# Design review: a minibinder against a metazoan CS domain-containing protein

The binder covers the C-terminal stretch of its target, a metazoan CS domain-containing protein. This surface begins with a helix bearing charged side chains and a tyrosine, then runs into a long loop where hydrophobic residues lie among glycines and prolines.

Target sequence: MAHFDETSGVVACITDWGQWWQTVSDVTVLVSVPLGTVVKDVKCTIKPNLVKLSLKNETIFEGQPYATIQPDNSLWTLEDNNLVRICLEKNEKGASKCWSSLLIGQYATDAWLFDQMQKKLTLQRYQLENPGMNFSGAEISGNYQSGGPELPS

Starting binder: SLSPENRALAERLFQFFMSLLVEFAPEFEGRPEFQEIKELLQEAAENKEPGFQRAVVERIRELLRILHPEWSDDWYDRLERLKNRIFN

Backbone model:
């Protein structure tokens, strides 16, 4: 069965090699690799202040994660011989710990995307604190021409 | 009890308030008025009695006026009329 697309409902930053997104507790990185790639072709280093991915001795990315991670609870996998997935556990968690880039100085969000990521983390926090509430509504418009946000009709 | 149309409109109104919580959390999460709105929305999710939900909307309107006094009087009047339309 095709998995339910976990990127449905996430706010992802698109990069030249794939994409990344985050939750209150972790960061997911998806990297497209050539079909037929095998595990021994992939070298992934995950340290508290260093993340590096290489494919057949070519570095795809390397740098300091935006904030410190916990390697013992981080992992990577090769899926379907064409996708590397990396899950980085954040050392500091919560809606206030939204990353604005994957690595220091690299793969950053723009201001709009960061705001969308922050809203997703706030939503996740509120769902955890308030399991009976439904937060699946339309976003609030920035157009306050009628003296405040647009009321439902 | 509410007509189906007014029940649907009430649900959209509560959805709107929840969207406001997410939008303004960075600015107001430390304010007791904001926390009261969050608690009221939790209660309204569990108790669908129209009189109770009407009171929740009125209290949220009061709290929003404290948090956003710069939103127009006309806006707050329109929210009041929407409440009355839904809940009579």
């Amino acid at each position: 069965m095709a998995h339910f697309d976990e990127t449905s409902g996430v706010v992802a930053c698109i990069t030249d090699w794939g994409q990344w997104w985050q939750t209150v507790s972790d960061v997911t990185v998806l990297v497209s690799v050539p079909l037929g790639t095998v595990v021994k072709d992939v070298k992934c280093t995950i340290k508290p202040n260093l993340v590096k991915l290489s494919l057949k001795n070519e570095t795809i990315f390397e740098g300091q994660p935006y904030a410190t991670i916990q390697p013992d609870n981080s992992l990577w996998t090769l899926e379907d011989n064409n996708l590397v997935r990396i899950c980085l556990e954040k050392n500091e968690k919560g809606a206030s710990k939204c990353w604005s880039s994957l690595l220091i100085g690299q793969y950053a969000t723009d201001a709009w995307l960061f705001d969308q990521m922050q809203k997703k983390l706030t939503l996740q926090r509120y769902q955890l604190e308030n399991p009976g509430m439904n937060f699946s509504g339309a976003e609030i418009s920035g157009n306050y021409q009628s003296g405040g946000p647009e009321l439902p009709s | 009890s509410l007509s189906p149309e007014n029940r649907a409109l009430a649900e959209r109104l509560f959805q709107f308030f929840m969207s406001l919580l997410v939008e303004f959390a960075p600015e107001f999460e430390g304010r007791p008025e904001f926390q009261e709105i969050k608690e009221l929305l939790q209660e309204a999710a569990e108790n669908k009695e129209p009189g109770f939900q009407r009171a929740v909307v009125e209290r949220i309107r009061e709290l929003l006026r404290i948090l956003h006094p710069e939103w127009s009087d006309d806006w707050y009047d329109r929210l009041e009329r929407l409440k009355n339309r839904i809940f009579n």

Every structure and effect described here is a prediction, and none rests on a binding measurement. The binder has 88 residues, so all residues numbered above 100 are the target's. Each variant is made from, and compared with, the template, meaning the best design so far.

## Along the target's loop

The first variant puts lysine in place of Met18, which lies in helix 1 against Met133 and Phe135, and aspartate in place of Glu49, a loop residue with no lasting target contact. The pair is expected to leave binding about as it is. Lys18 keeps Phe135 and trades Met133 for a hydrogen bond to the Asn134 backbone, plausibly an even exchange. Neither change is kept.

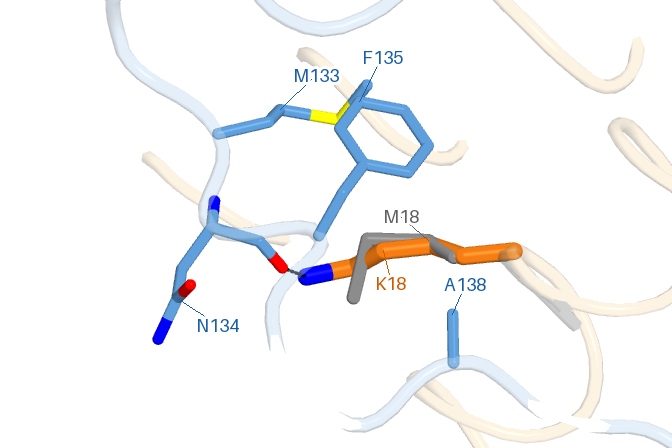
Lysine in place of Met18 near Met133, Asn134 and Phe135, with the old side chain gray, the new one orange and target residues blue. Here and below, any dashes link polar atoms that lie close in one sampled model; the text counts only contacts that most of the models share.

Next come histidine in place of Phe16 and phenylalanine in place of Leu79. Phe16, in helix 1, nestles among Ile140, Pro149, Leu151 and Pro152, while Leu79 meets Leu151 from helix 4. The predicted effect, relative to the template, is to reduce binding. No reliable pose emerges, so added polarity at 16 and crowding at 79 are only possible causes.

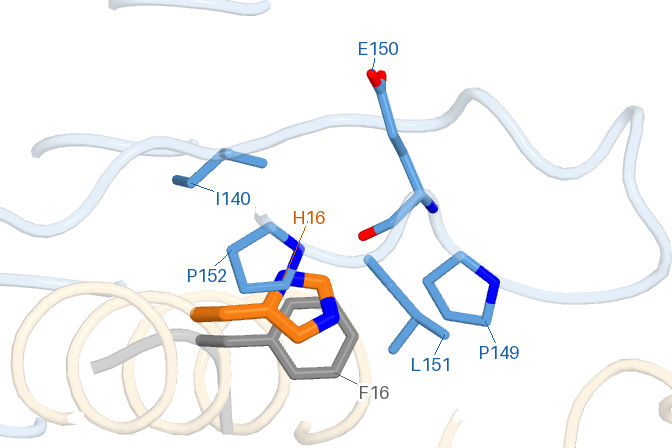
Histidine in place of Phe16, beside Ile140, Pro149, Leu151 and Pro152.

Another variant combines aspartate in place of Leu13, methionine in place of Phe34 and threonine in place of Trp75. Leu13 touches Pro152, Phe34 in helix 2 touches Tyr126, and Trp75 in helix 4 covers Gly147, Gly148, Pro149 and Leu151 while hydrogen-bonding to the Pro149 backbone. As far as predicted binding goes, the combination is detrimental. The pose is uncertain, though lost hydrophobic cover over the prolines is a reasonable suspect.

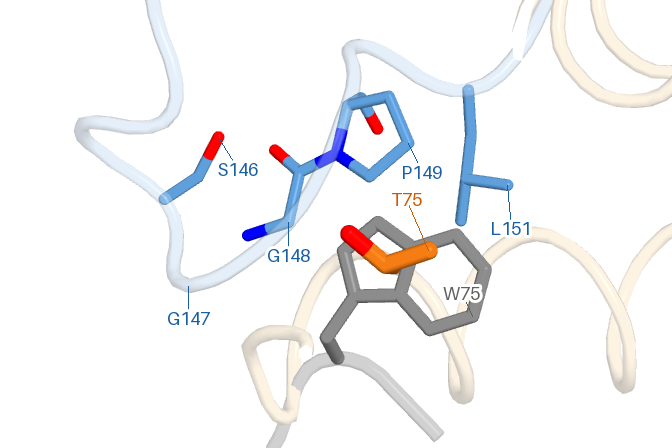
Threonine in place of Trp75, laid onto the template's pose near Gly147, Gly148, Pro149 and Leu151.

## The far end of helix 1

Tyrosine in place of Phe24, which only grazes Tyr144, comes with arginine in place of Pro26, which has no steady partner on the target. With these changes, predicted binding goes up, and the variant becomes the template. Tyr24 hydrogen-bonds to Tyr144, and Arg26 rests against Gln118 and hydrogen-bonds to it. Either contact may help, as may removing a proline from a helix.

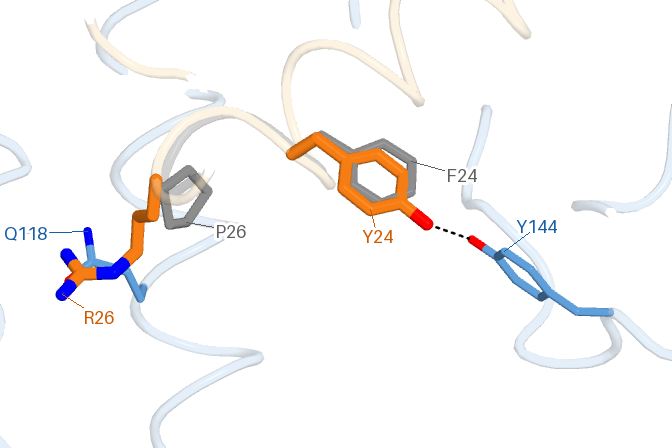
Arginine in place of Pro26 and tyrosine in place of Phe24, with Gln118 and Tyr144.

Phenylalanine in place of Glu23 replaces a residue that forms a salt bridge with Lys119 and touches Ile140. This pushes predicted binding downward. The ring keeps Ile140 but finds no new partner here, which probably leaves the lost salt bridge uncompensated. The hydrogen bond from Gln42 to Asn130 also disappears.

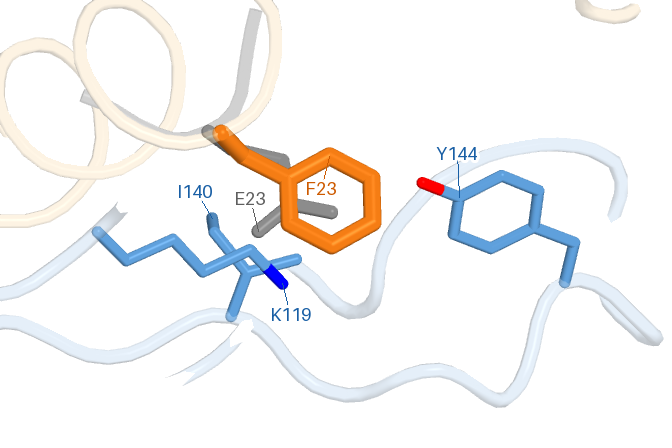
Phenylalanine in place of Glu23, near Lys119, Ile140 and Tyr144.

## The middle of helix 1

Arginine in place of Phe16, the ring amid Ile140, Pro149, Leu151 and Pro152, is paired with glutamine in place of Val22, which sits against Lys119, Thr122, Leu123 and Tyr126. The modelled complex binds far less tightly than the template's. It has no dependable pose, but both changes put long polar side chains where nonpolar ones were packed, and burying them is likely costly.

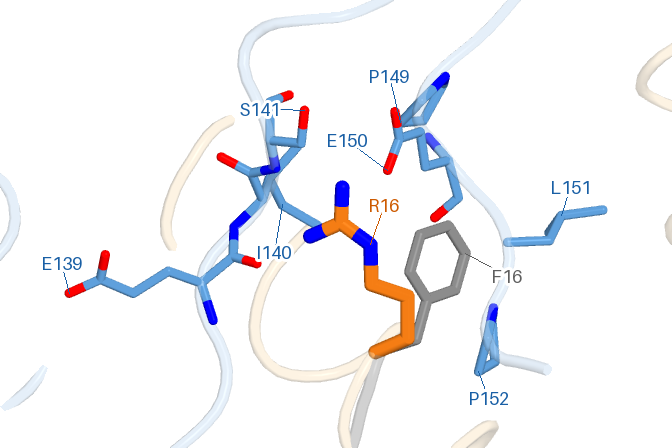
Arginine in place of Phe16, laid onto the template's pose near Ile140, Pro149, Leu151 and Pro152.

Serine in place of Phe16 alters the same cluster. With it come histidine in place of Gln15, which hydrogen-bonds to the Asn134 backbone, and isoleucine in place of Leu21, which touches Tyr126. Together they are expected to weaken binding greatly. The binder cannot be placed with confidence; serine may leave the cluster unfilled, but its share of the loss is unknown.

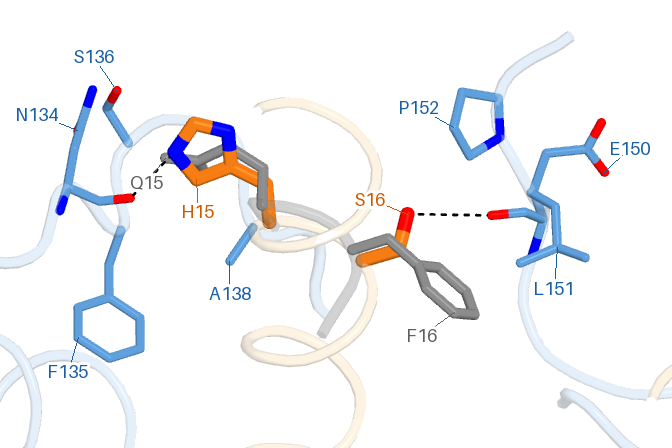
Serine in place of Phe16 and histidine in place of Gln15, with Asn134, Phe135, Leu151 and Pro152.

## Helix 4 and the target's tail

Tyrosine in place of Leu82 changes a helix 4 residue that leans on Pro152. What this does to predicted binding is essentially nothing, and the template stands. Tyr82 keeps Pro152 and hydrogen-bonds to its backbone, but Leu9 loses Ser153 and Leu79 loses Leu151, perhaps cancelling the gain.

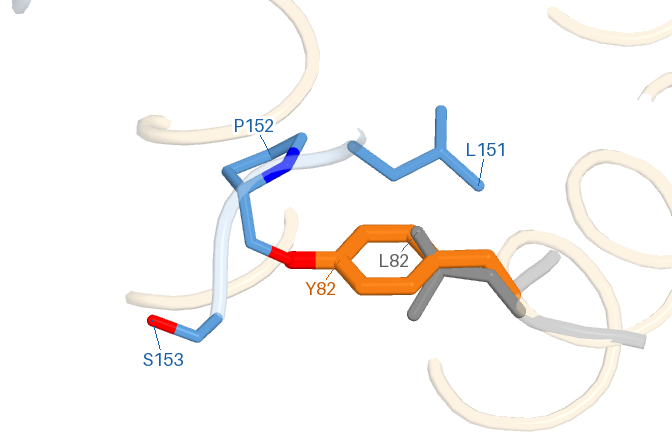
Tyrosine in place of Leu82, beside Leu151, Pro152 and Ser153.

Isoleucine in place of Tyr24, the hydrogen-bond partner of Tyr144, accompanies histidine in place of Trp75, the ring over Gly147 to Pro149 and Leu151. For computed binding, the pair is about neutral and is not carried forward. His75 loses Gly147 but preserves the other contacts, including the bond to the Pro149 backbone, so a smaller ring with a donor seems adequate. Ile24 lets go of Tyr144, suggesting that this hydrogen bond is dispensable.

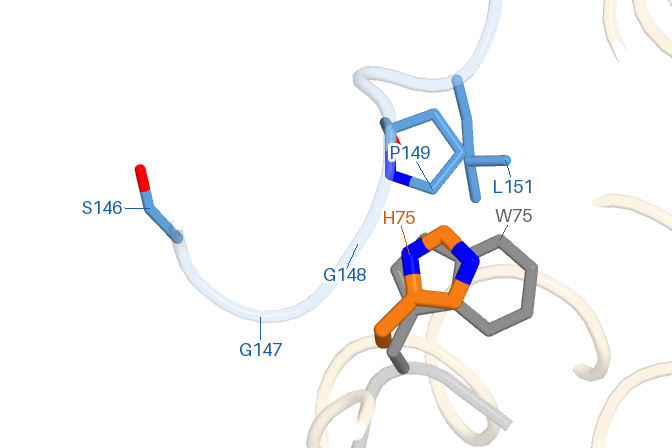
Histidine in place of Trp75, near Gly147, Gly148, Pro149 and Leu151.

## Helix 2 and the patch around Tyr126

Phenylalanine in place of Lys38 changes a helix 2 residue that lies against Tyr126. With this change, predicted binding goes up sharply, and the variant becomes the template. Phe38 keeps Tyr126 and adds Asn130, Met133 and Phe135. An aromatic ring probably suits this largely nonpolar patch, where the target's helix meets its loop, better than a charged amine does.

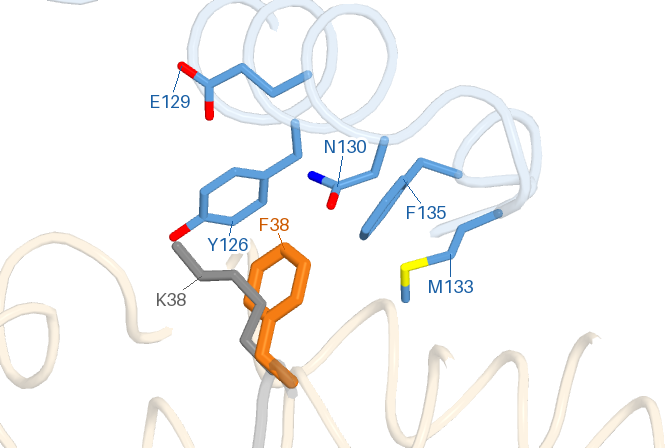
Phenylalanine in place of Lys38, with Tyr126, Asn130, Met133 and Phe135.

Threonine in place of Val22, which now touches Phe135 as well as the target's helix, is combined with phenylalanine in place of Leu41, a helix 2 residue that just brushes Met133. The pair pushes predicted binding steeply downward. Without a trustworthy pose, a buried hydroxyl at 22 and excess bulk at 41 both remain possible reasons.

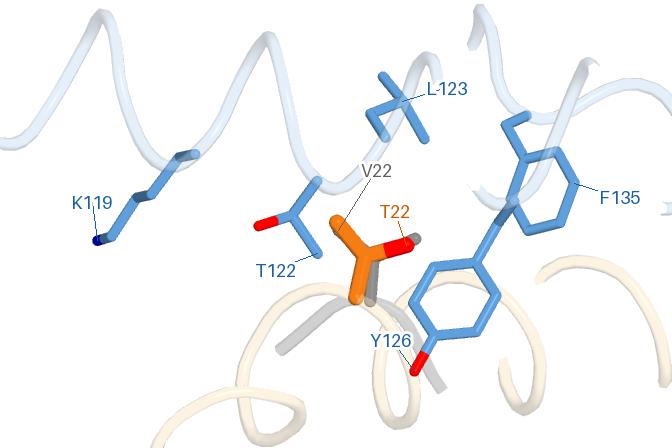
Threonine in place of Val22, among Lys119, Thr122, Leu123, Tyr126 and Phe135.

## The loop from Gly132 to Ser153

Isoleucine in place of Leu82 revisits the contact with Pro152. The modelled complex binds about as tightly as the template's, so leucine stays. Ile82 touches Leu151 instead, apparently swapping one hydrophobic contact for a comparable one.

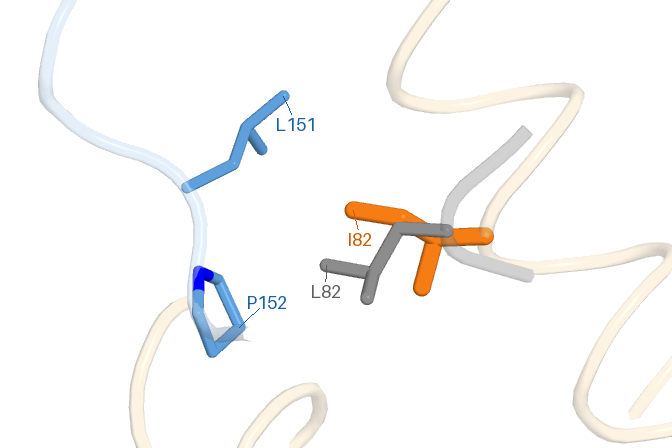
Isoleucine in place of Leu82, beside Leu151 and Pro152.

Methionine in place of Leu20, which meets Ile140 from helix 1, comes with proline in place of Ala45, which scarcely reaches Gly132 from helix 2. These changes are expected to weaken binding greatly. Met20 retains Ile140, Pro45 makes no stable contact, and Val22 loses Lys119 and Thr122. The local contacts explain little, although proline may distort helix 2.

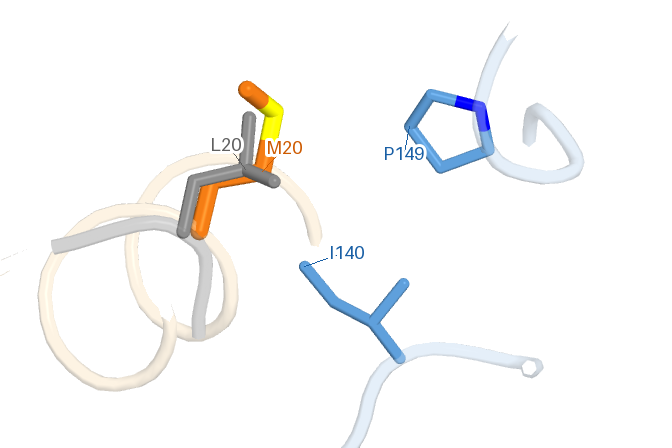
Methionine in place of Leu20, near Ile140 and Pro149.

The next variant has asparagine in place of both Gln15 and Phe16, and methionine in place of Arg78. Gln15 contacts the Asn134 backbone and Gly137, Phe16 fills its hydrophobic cluster, and Arg78 in helix 4 hydrogen-bonds to Ser146. Relative to the template, the predicted effect is a large reduction in binding. The pose shifts: Asn15 keeps only Gly137, Asn16 and Met78 hold nothing steadily, and Leu9, Arg12 and Leu13 lose contacts with the target's tail. Losing the nonpolar anchor at 16 plausibly contributes.

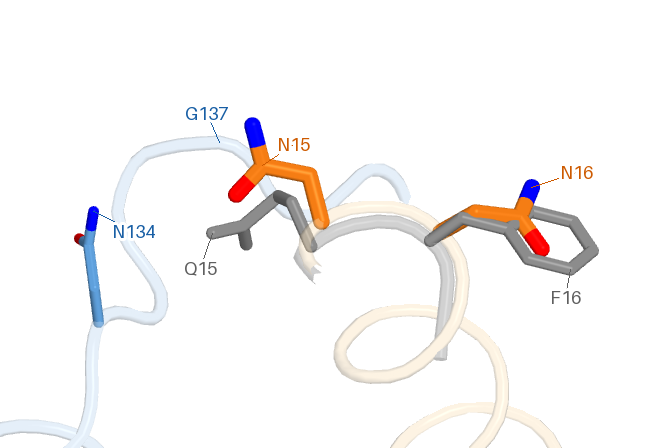
Asparagine in place of Phe16 and Gln15, with the template laid onto the variant's pose near Asn134 and Gly137.

Leucine in place of both Phe16 and Met18 is combined with phenylalanine in place of Glu23. In the template, Phe16 touches Ile140, Pro149, Leu151 and Pro152, Met18 lies along Met133 to Phe135, and Glu23 pairs with Lys119 and touches Ile140. As far as predicted binding goes, the set is beneficial, and it becomes the template. Leu16 retains Pro149 and Leu151, Leu18 retains Phe135, and Phe23 spans Lys119, Ile140, Gly142 and Tyr144. That broader contact may explain why Phe23 is acceptable here after faring poorly alone in an earlier template, but no single change can take the credit.

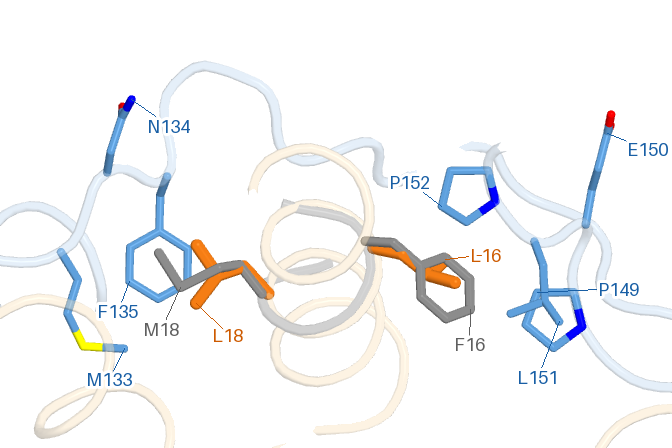
Leucine in place of Phe16 and Met18, with Met133, Phe135, Pro149 and Leu151.

## The whole interface

This last variant is the best overall, with a confidently modelled interface and far better predicted binding than the start. It carries Leu16, Leu18, Phe23, Tyr24, Arg26 and Phe38.

Final binder: SLSPENRALAERLFQLFLSLLVFYAREFEGRPEFQEIFELLQEAAENKEPGFQRAVVERIRELLRILHPEWSDDWYDRLERLKNRIFN

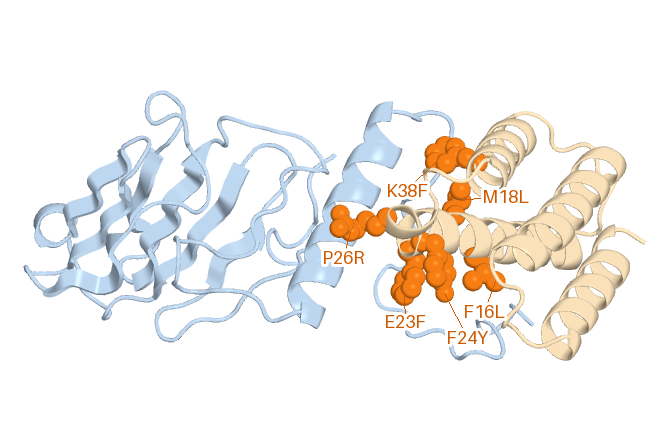
The final complex, with the target pale blue, the binder pale orange and side chains that differ from the start as orange spheres.

The predictions favor a hydrophobic face reaching from the target's helix to its tail. The clearest preference is phenylalanine at binder position 38, against Tyr126 and Met133. They also favor valine at 22 against the target's helix, phenylalanine or leucine at 16 against Pro149 and Leu151, and a ring at 75 that can hydrogen-bond to the Pro149 backbone, though this evidence comes from combined changes.

Position 23 appears to need either glutamate for the Lys119 salt bridge or a ring whose surroundings let it reach Tyr144. Tyr24 and Arg26 are favored as a pair, while positions 18, 24 and 82 tolerate some variety. The predictions argue against polar residues at 16 or 22, and more tentatively against proline at 45, since every variant containing one fares worse.